# A helical minibinder against a Streptomyces DUF2190 protein

The starting design was a 94-residue minibinder that laid its first two helices across the loops and strands of its target, a DUF2190 family protein from Streptomyces. All structures and binding outcomes here were computed predictions, with no measurements behind them.

Target sequence: MKVAIVTANGSDSAAGTEATGGSYVRKTLTVGAAASGATSNSADLVWTGMPAGTFVGTEIWDSAGTPVRLWYGPLAASRTLLAGDELKITAGALTFALS

Starting binder sequence: SNAGLSPAEAAELAALRRAYKKELTDRLFMNMRELQDFEGEDEARLARMLKRQILLLRHILDGPYDSIEEFRRDVEEFYRMSDDFMREARKALQ

Co-folded model of the target and the binder:
């Protein structure tokens, strides 16, 4: 699985608008054991050399040649970056839960 | 919901989702955890089986339905897919 960063969130029927430019690429996701109906990223997710923009959400995509979106959701807080800035989601900060 | 359910049917669907929420949410995140172990070139079949379960569980837990019968069929389908996965994974370990 990989994490994509979006500048606009999608919906159940359509993917959001993924970040483009700079050194941005999707990053490998690892998750911990599910506990109490939740899990989270088990390792830091670090993007260096981000494009300028405001980043509002994440999407989880499989690692296949034609990937499928498995999850989407807003970031806890949007991030406005200048070109070349780093975006870091520390371990445990990207949570997966259903309300 | 905009799935074409009456208010009474929408309330019934919400109640059924609450009843399944804990077990199926735990299963969803277990499948995500297991998928990271099988997303190699050697076990593409098992990875596809897990991905199908994840997508079905997302739909059961949060997706629209046009009837309670469609919801119940999807829950049954998930348990069949889970049993099929366990059987195939057991063969791969032997």
């Amino acid at each position: 699985m990989k994490v994509a960063i979006v500048t606009a969130n999608g919906s159940d029927s359509a993917a959001g608008t993924e970040a483009t430019g700079g050194s941005y690429v999707r990053k490998t996701l690892t998750v911990g054991a599910a506990a109490s109906g939740a899990t989270s990223n088990s390792a830091d997710l670090v993007w260096t050399g981000m494009p300028a923009g405001t980043f509002v959400g994440t999407e989880i995509w499989d690692s296949a040649g034609t990937p499928v979106r498995l999850w989407y959701g807003p970031l806890a807080a949007s991030r406005t970056l200048l070109a070349g800035d780093e975006l870091k989601i520390t371990a445990g900060a990207l949570t997966f839960a259903l309300s | 919901s905009n799935a074409g359910l009456s208010p009474a049917e929408a309330a019934e669907l919400a109640a059924l989702r609450r009843a399944y929420k804990k077990e199926l949410t735990d299963r969803l995140f277990m499948n995500m955890r297991e998928l990271q172990d099988f997303e190699g070139e050697d076990e593409a079949r098992l990875a596809r089986m897990l991905k199908r379960q994840i997508l079905l569980l997302r739909h059961i837990l949060d997706g629209p339905y046009d009837s309670i019968e469609e919801f119940r069929r999807d829950v049954e389908e998930f348990y069949r897919m889970s049993d099929d996965f366990m059987r195939e994974a057991r063969k791969a370990l032997q």

On binder helix 1, F29 sat among target G37, A38, T39, W71, F96 and A97, while D26 and Q36 hydrogen-bonded to the backbone of target G37 and V31, respectively. On binder helix 2, I54 and L55 rested against target L70, and K51 formed a salt bridge with target D62. Each trial mutated the incumbent, the best design so far, and was judged against it. All mutations were in the binder.

## Helix 2 at target L70

Trial 1, I54M, was predicted to stabilize the complex greatly, and the variant became the incumbent. Methionine lay against target L70 just as isoleucine had, but the binder shifted. Its K22, D26 and R33 gained contacts with target S36, A34 and the V31 backbone, while its E39 lost hydrogen bonds and its K51 stopped pressing against target D62. The longer, unbranched side chain may have allowed both helices to settle more favorably.

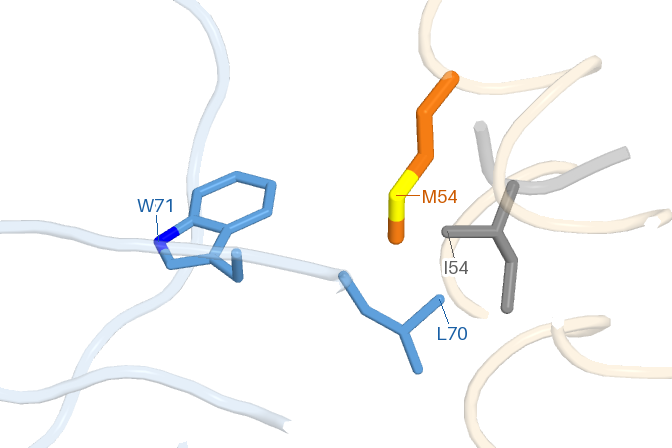
I54M beside target L70 and W71, with the old side chain gray, the new one orange and target residues blue. Dashes in these pictures mark polar contacts in a single prediction; the text goes by what most predictions agree on, which may be fewer bonds.

## Helix 1 at target S36

In trial 2, K22M was predicted to be harmless but no improvement, so the incumbent stood. Methionine kept lysine's contact with target S36, suggesting that the positive charge mattered little. Added contacts from binder D26 and M32 brought no net benefit.

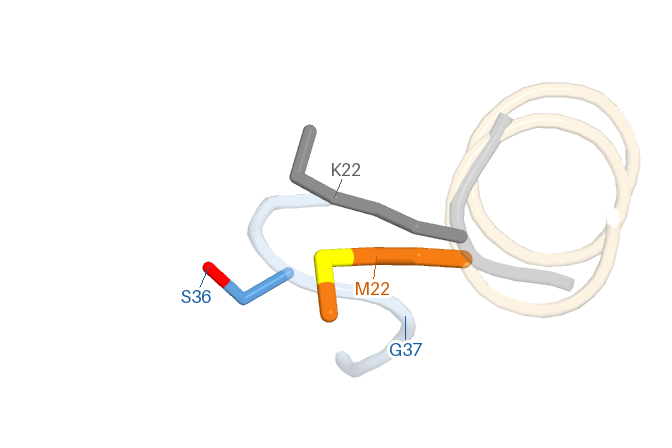
K22M near target S36 and G37.

K22R, in trial 3, was likewise predicted to be tolerated, and was not adopted. Arginine stayed against target S36 and added a hydrogen bond to it. Such a bond may gain little when water can satisfy the same groups.

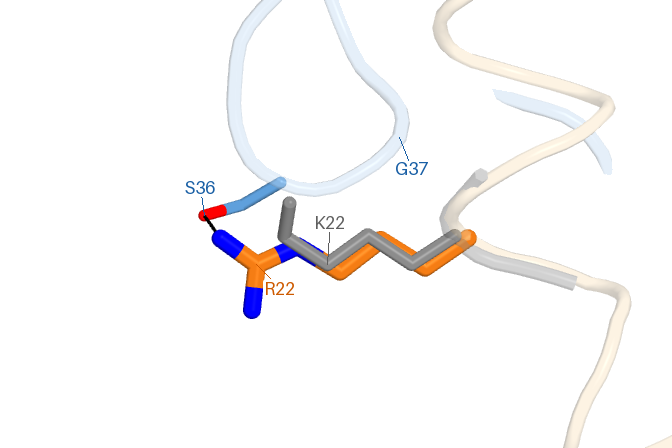
K22R alongside target S36 and G37.

## The target's S63 loop and the site around F96

Trial 4 introduced E43L, which was expected to hurt. In the incumbent, this helix 2 glutamate hydrogen-bonded to the backbone of target M1 and S63 and to the S63 side chain. Leucine still touched target D62 and S63 but could make none of those bonds, and binder A47 parted from target L70. Nonpolar contact apparently could not replace the carboxylate's bonding pattern.

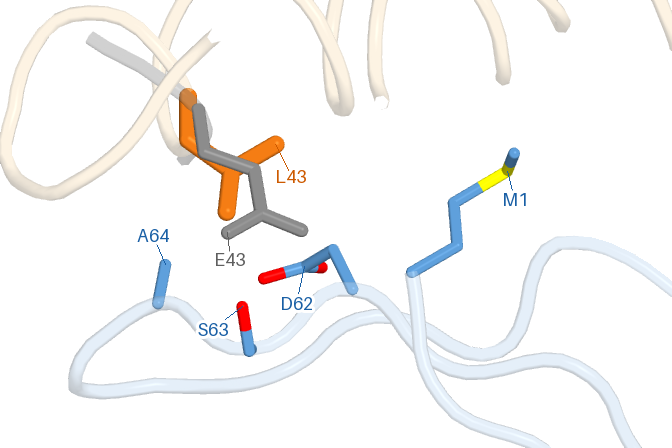
E43L with target M1, D62, S63 and A64.

F29I, on helix 1 in trial 5, was predicted to be severely damaging. Isoleucine kept target A38 and T39 and picked up A34, but lost G37, W71, F96 and A97. A short, branched side chain probably could not span the gap from the loop to the target's aromatic residues as the flat phenyl ring had.

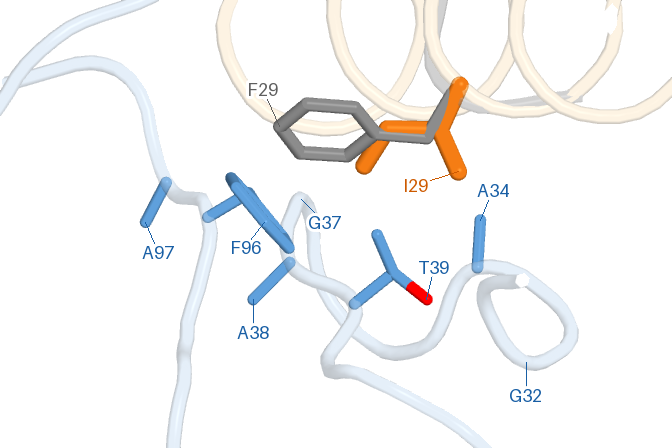
F29I among target A34, G37, A38, T39, F96 and A97.

## Target V68 to W71 and the neighboring loop

Trial 6 combined K22M/M54R/L57I and was predicted to be harmful. Binder positions 22 and 57 kept their respective partners, target S36 and L98. Arginine at 54 exchanged methionine's packing against target L70 for a hydrogen bond to its backbone and contact with target W71. Placing a charge on this hydrophobic patch may have been costly. K22M alone had been neutral, but the other two mutations could not be separated.

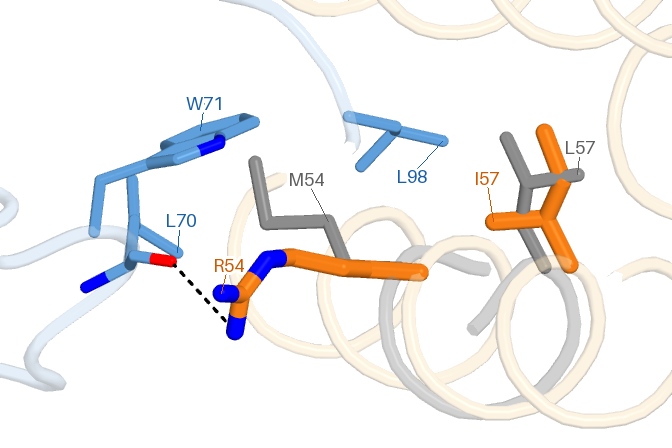
M54R and L57I near target L70, W71 and L98.

For K51N, trial 7 predicted strong destabilization of the complex. The helix 2 lysine had stretched along target V68 and L70 and hydrogen-bonded to the backbone of R69, despite that residue's like charge. Asparagine touched only target V68, and was presumably too short to supply both a nonpolar stem and a distant polar tip.

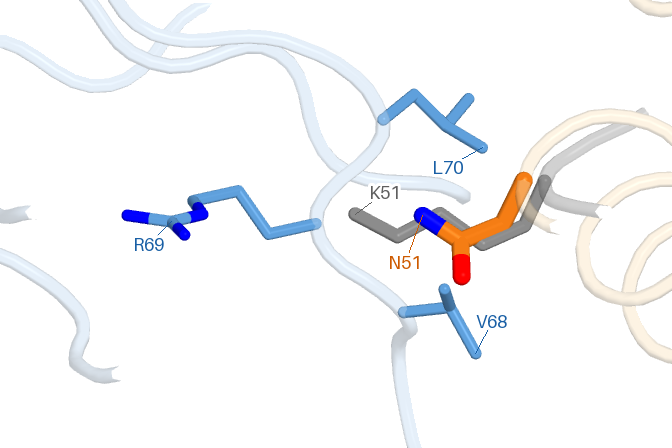
K51N beside target V68, R69 and L70.

Trial 8, E43V, was predicted to be damaging. Valine merely grazed target D62, S63 and A64, and glutamate's hydrogen bonds to target M1 and S63 disappeared. As with leucine, binder A47 also lost target L70. The site seemed to call for both reach and suitable hydrogen-bond acceptors.

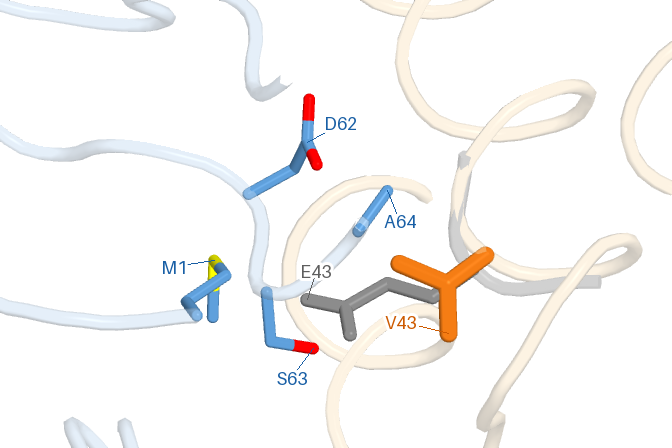
E43V facing target M1, D62, S63 and A64.

## Around target D12, L98 and G37

M32R/A44S/R58H, in trial 9, was expected to hurt badly. The binder took a different pose. Its residue 32 left target M1 and F96 for a salt bridge with D12 and contacts with Y72 and L98. Binder residue 58 gave up its own salt bridge to target D12 and met M1 instead, while serine at 44 lost alanine's faint touch on target A64. Moving an arginine between helices may have encouraged the rearrangement, though no mutation was isolated.

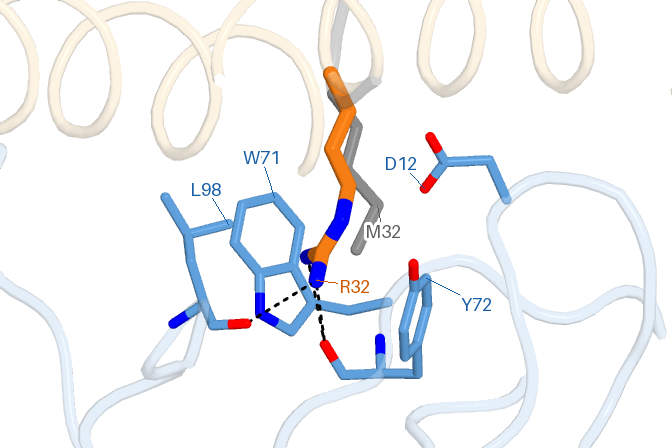
M32R with target D12, W71, Y72 and L98, the old binder laid onto the new pose.

In trial 10, T25P was predicted to be advantageous and was carried forward. Proline kept threonine's contact with target G37, though not with L98 in this model, and neighboring binder D26 gained a hydrogen bond to the backbone of target A35. Proline lacks an amide hydrogen and often distorts helices. Here, a local adjustment of helix 1 may have presented D26 better to the loop.

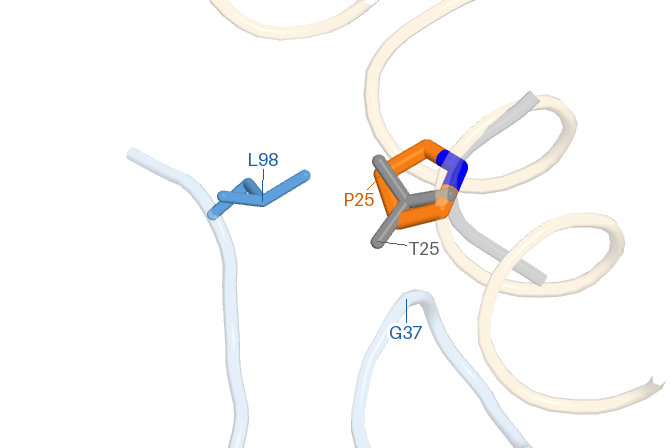
T25P near target G37 and L98.

## The target surface around V68, I60 and Y72

Trial 11, R48K/L56F/D83E, was predicted to be tolerated without benefit, leaving the incumbent unchanged. Lysine, long and positive like arginine, preserved the contact with target V68. Binder positions 56 and 83 had no lasting contact with the target before or after.

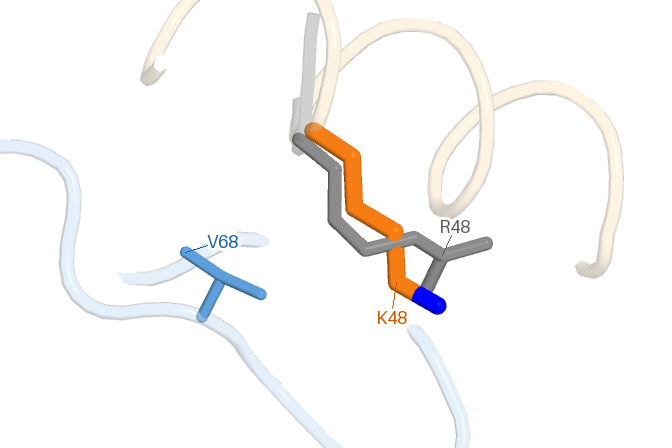
R48K beside target V68.

L28F/M32L/H59Y was predicted to be helpful in trial 12, and all three mutations entered the incumbent. Leucine at 32 retained target M1 and traded F96 for I60 and L70, aliphatic partners that plausibly suited it. Binder residue 28 went from brushing target L98 to brushing L70, and residue 59 stayed off the interface. Binder R58 gained packing and a backbone hydrogen bond with target Y72, while binder K51 lost both its bond to target R69 and their like-charge proximity. The credit belonged to the set.

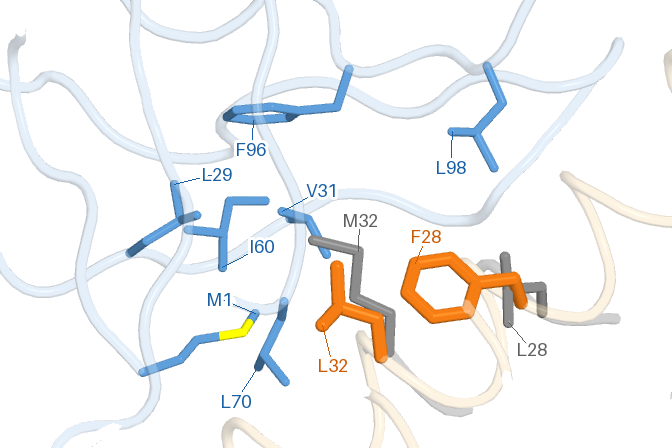
M32L and L28F among target M1, I60, L70, F96 and L98.

Trial 13 made L50T/L57S/R58G on helix 2, a combination predicted to destabilize the complex greatly. Glycine erased arginine's salt bridge with target D12, its backbone bond to Y72 and its contact with L98. Serine at 57 scarcely reached target L98, although threonine at 50 met target L70 more fully than leucine had. The missing arginine was a likely contributor, and all three substitutions may also have weakened the helix.

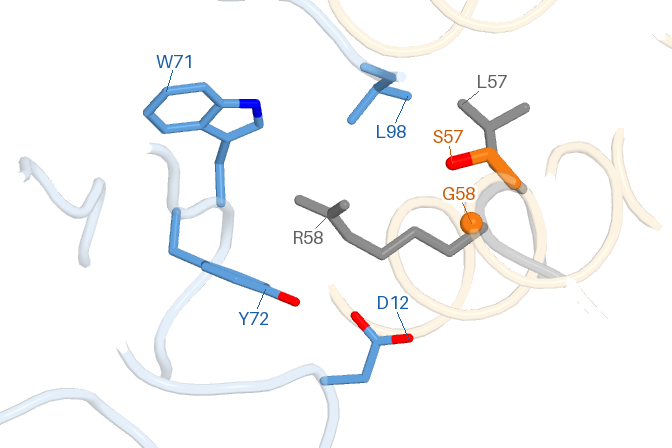
R58G and L57S with target D12, W71, Y72 and L98.

## The target loops at G37 and S63

P25E, in trial 14, was expected to hurt. Glutamate touched target G37 and L98, as proline did in this incumbent, and both it and binder K21 gained hydrogen bonds to the L98 backbone. However, binder D26 lost packing against target S36, and binder E43 lost its bond to target M1. The new bonds may have been outweighed by losing the helix shape that proline imposed.

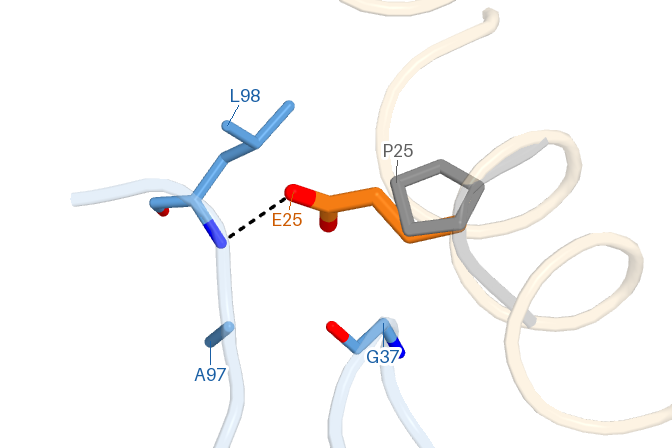
P25E next to target G37, A97 and L98.

In trial 15, K22R/E43F/M54S was predicted to be very harmful. Phenylalanine at 43 leaned on target M1 and D62 without any of glutamate's hydrogen bonds. Serine at 54 bonded to the backbone of target L70 but gave up methionine's contacts, by then with W71 and L98. Arginine at 22 kept target S36 and lost G37. Since K22R had been tolerated earlier, the polarity reversals at 43 and 54 were the likelier causes.

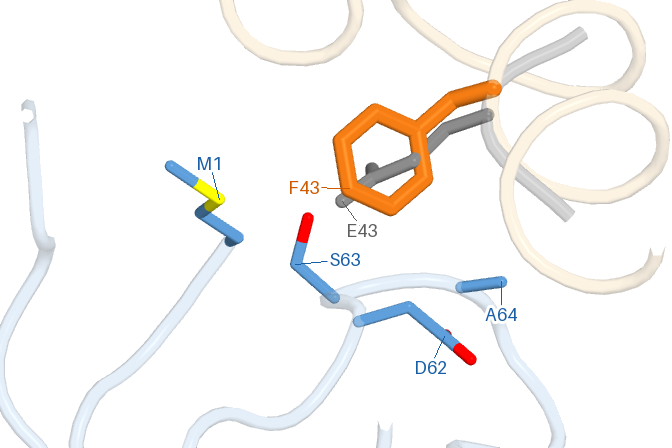
E43F beside target M1, D62, S63 and A64.

Trial 16, D26Y/Q36K/R58N, was predicted to be highly damaging. The variant could not be placed reliably on the target, so its contacts were unknown. In the incumbent, D26 had hydrogen-bonded to the target backbone at A35, S36 and G37, Q36 at V31, and R58 at Y72, alongside its salt bridge to target D12. Replacing polar anchors on both helices may have left too little to fix the orientation.

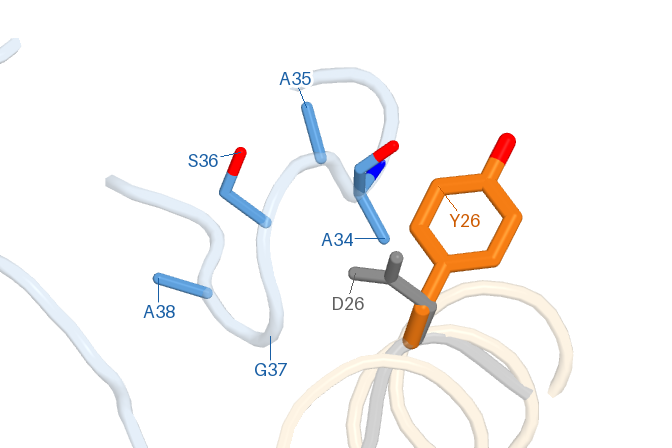
D26Y near target A34 through A38, with the variant laid onto the earlier design's pose.

## Helix 3

Y79F, in trial 17, was expected to help and joined the incumbent. Neither residue made sustained contact with the target, and binder D26 and L57 lost packing against target S36 and L98, respectively. The contacts did not explain the gain. Removing the hydroxyl might have improved the binder's internal packing.

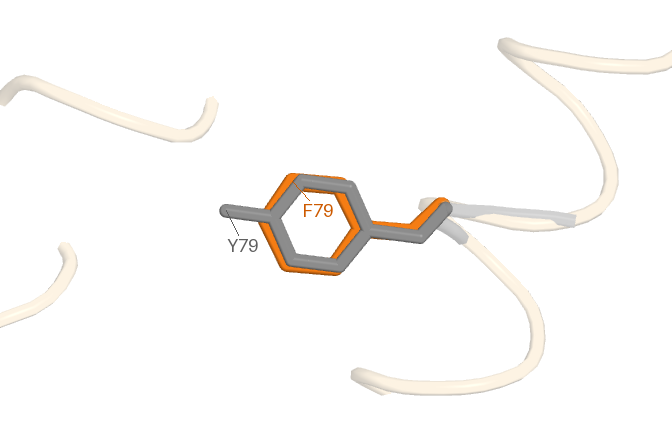
Y79F, with no target residue close enough to be drawn.

## The target backbone near F96 and S63

Trial 18 brought F29Y/R33H/M54L, predicted to destabilize the complex severely. Tyrosine retained most of phenylalanine's neighbors and added hydrogen bonds to the backbone of target F96, A97 and L98. Histidine lost arginine's bond to target V31 and contact with A33, and leucine kept target W71 but not L70. Binder D26 and L32 also lost target A35 and I60. Accommodating the hydroxyl or shortening the other side chains could each have disturbed the fit.

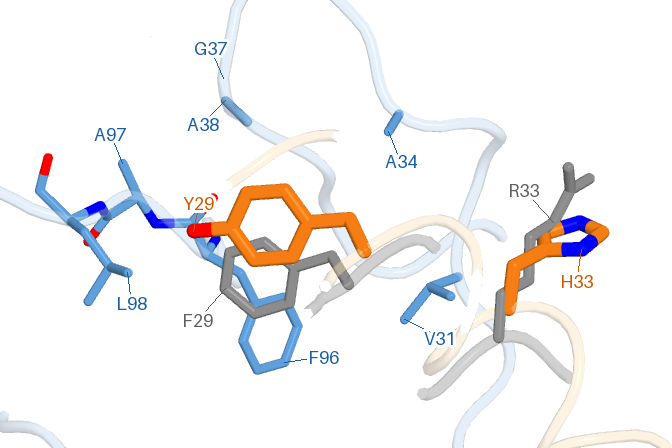
F29Y and R33H among target V31, A34, G37, F96, A97 and L98.

E43Y, in trial 19, was predicted to be strongly harmful. Tyrosine preserved the backbone hydrogen bonds to target M1 and S63, reached A64 and removed a like charge near target D62. It lost the bond to the target S63 side chain, however, and binder R58 came away from target W71. Backbone bonding alone thus seemed insufficient, and the bulky ring may have fitted poorly.

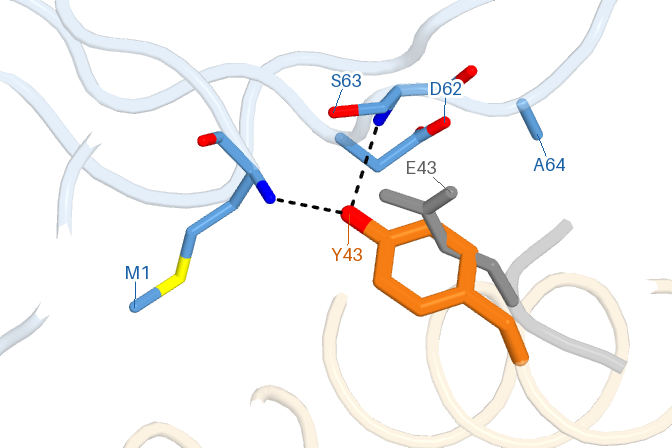
E43Y with target M1, D62, S63 and A64.

## The whole interface

The best design came from trial 17 and carried T25P/L28F/M32L/I54M/H59Y/Y79F. Together these mutations were predicted to stabilize the complex greatly relative to the start, and the interface was modelled with confidence.

Final binder sequence: SNAGLSPAEAAELAALRRAYKKELPDRFFMNLRELQDFEGEDEARLARMLKRQMLLLRYILDGPYDSIEEFRRDVEEFFRMSDDFMREARKALQ

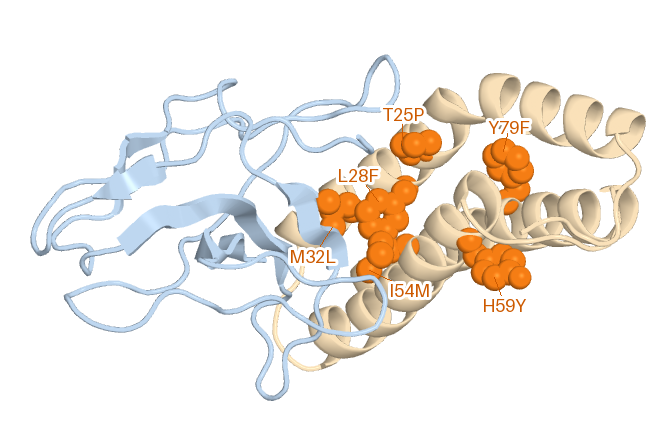
The whole final complex, with the target pale blue, the binder pale orange and side chains that differ from the start as orange spheres.

The predictions favored a hydrophobic center, with phenylalanine at binder position 29 reaching target W71 and F96, and flexible methionine at 54 over target L70 and W71. Binder F28 and L32 extended this patch, though they were supported only as a set with Y59. Proline at 25 and phenylalanine at 79 were each favored, perhaps through the binder's own shape, while position 22 accepted lysine, arginine or methionine.

Around that center, the predictions favored polar side chains able to reach the target backbone. The clearest case was glutamate at binder position 43, which also bonded to the target S63 side chain. Long lysine was preferred over asparagine at 51, beside target V68. Evidence from combined mutations also supported binder D26 at the target A35 to G37 loop, R33 and Q36 at target V31, and R58 at target D12 and Y72.

The changes to avoid, on these predictions, were aliphatic or aromatic replacements at binder position 43, a short branched residue at 29, glutamate in place of proline at 25, and probably polar or charged residues at 32 and 54 or shorter ones at 58. An added hydrogen bond was no assurance of better predicted binding when it cost established contacts.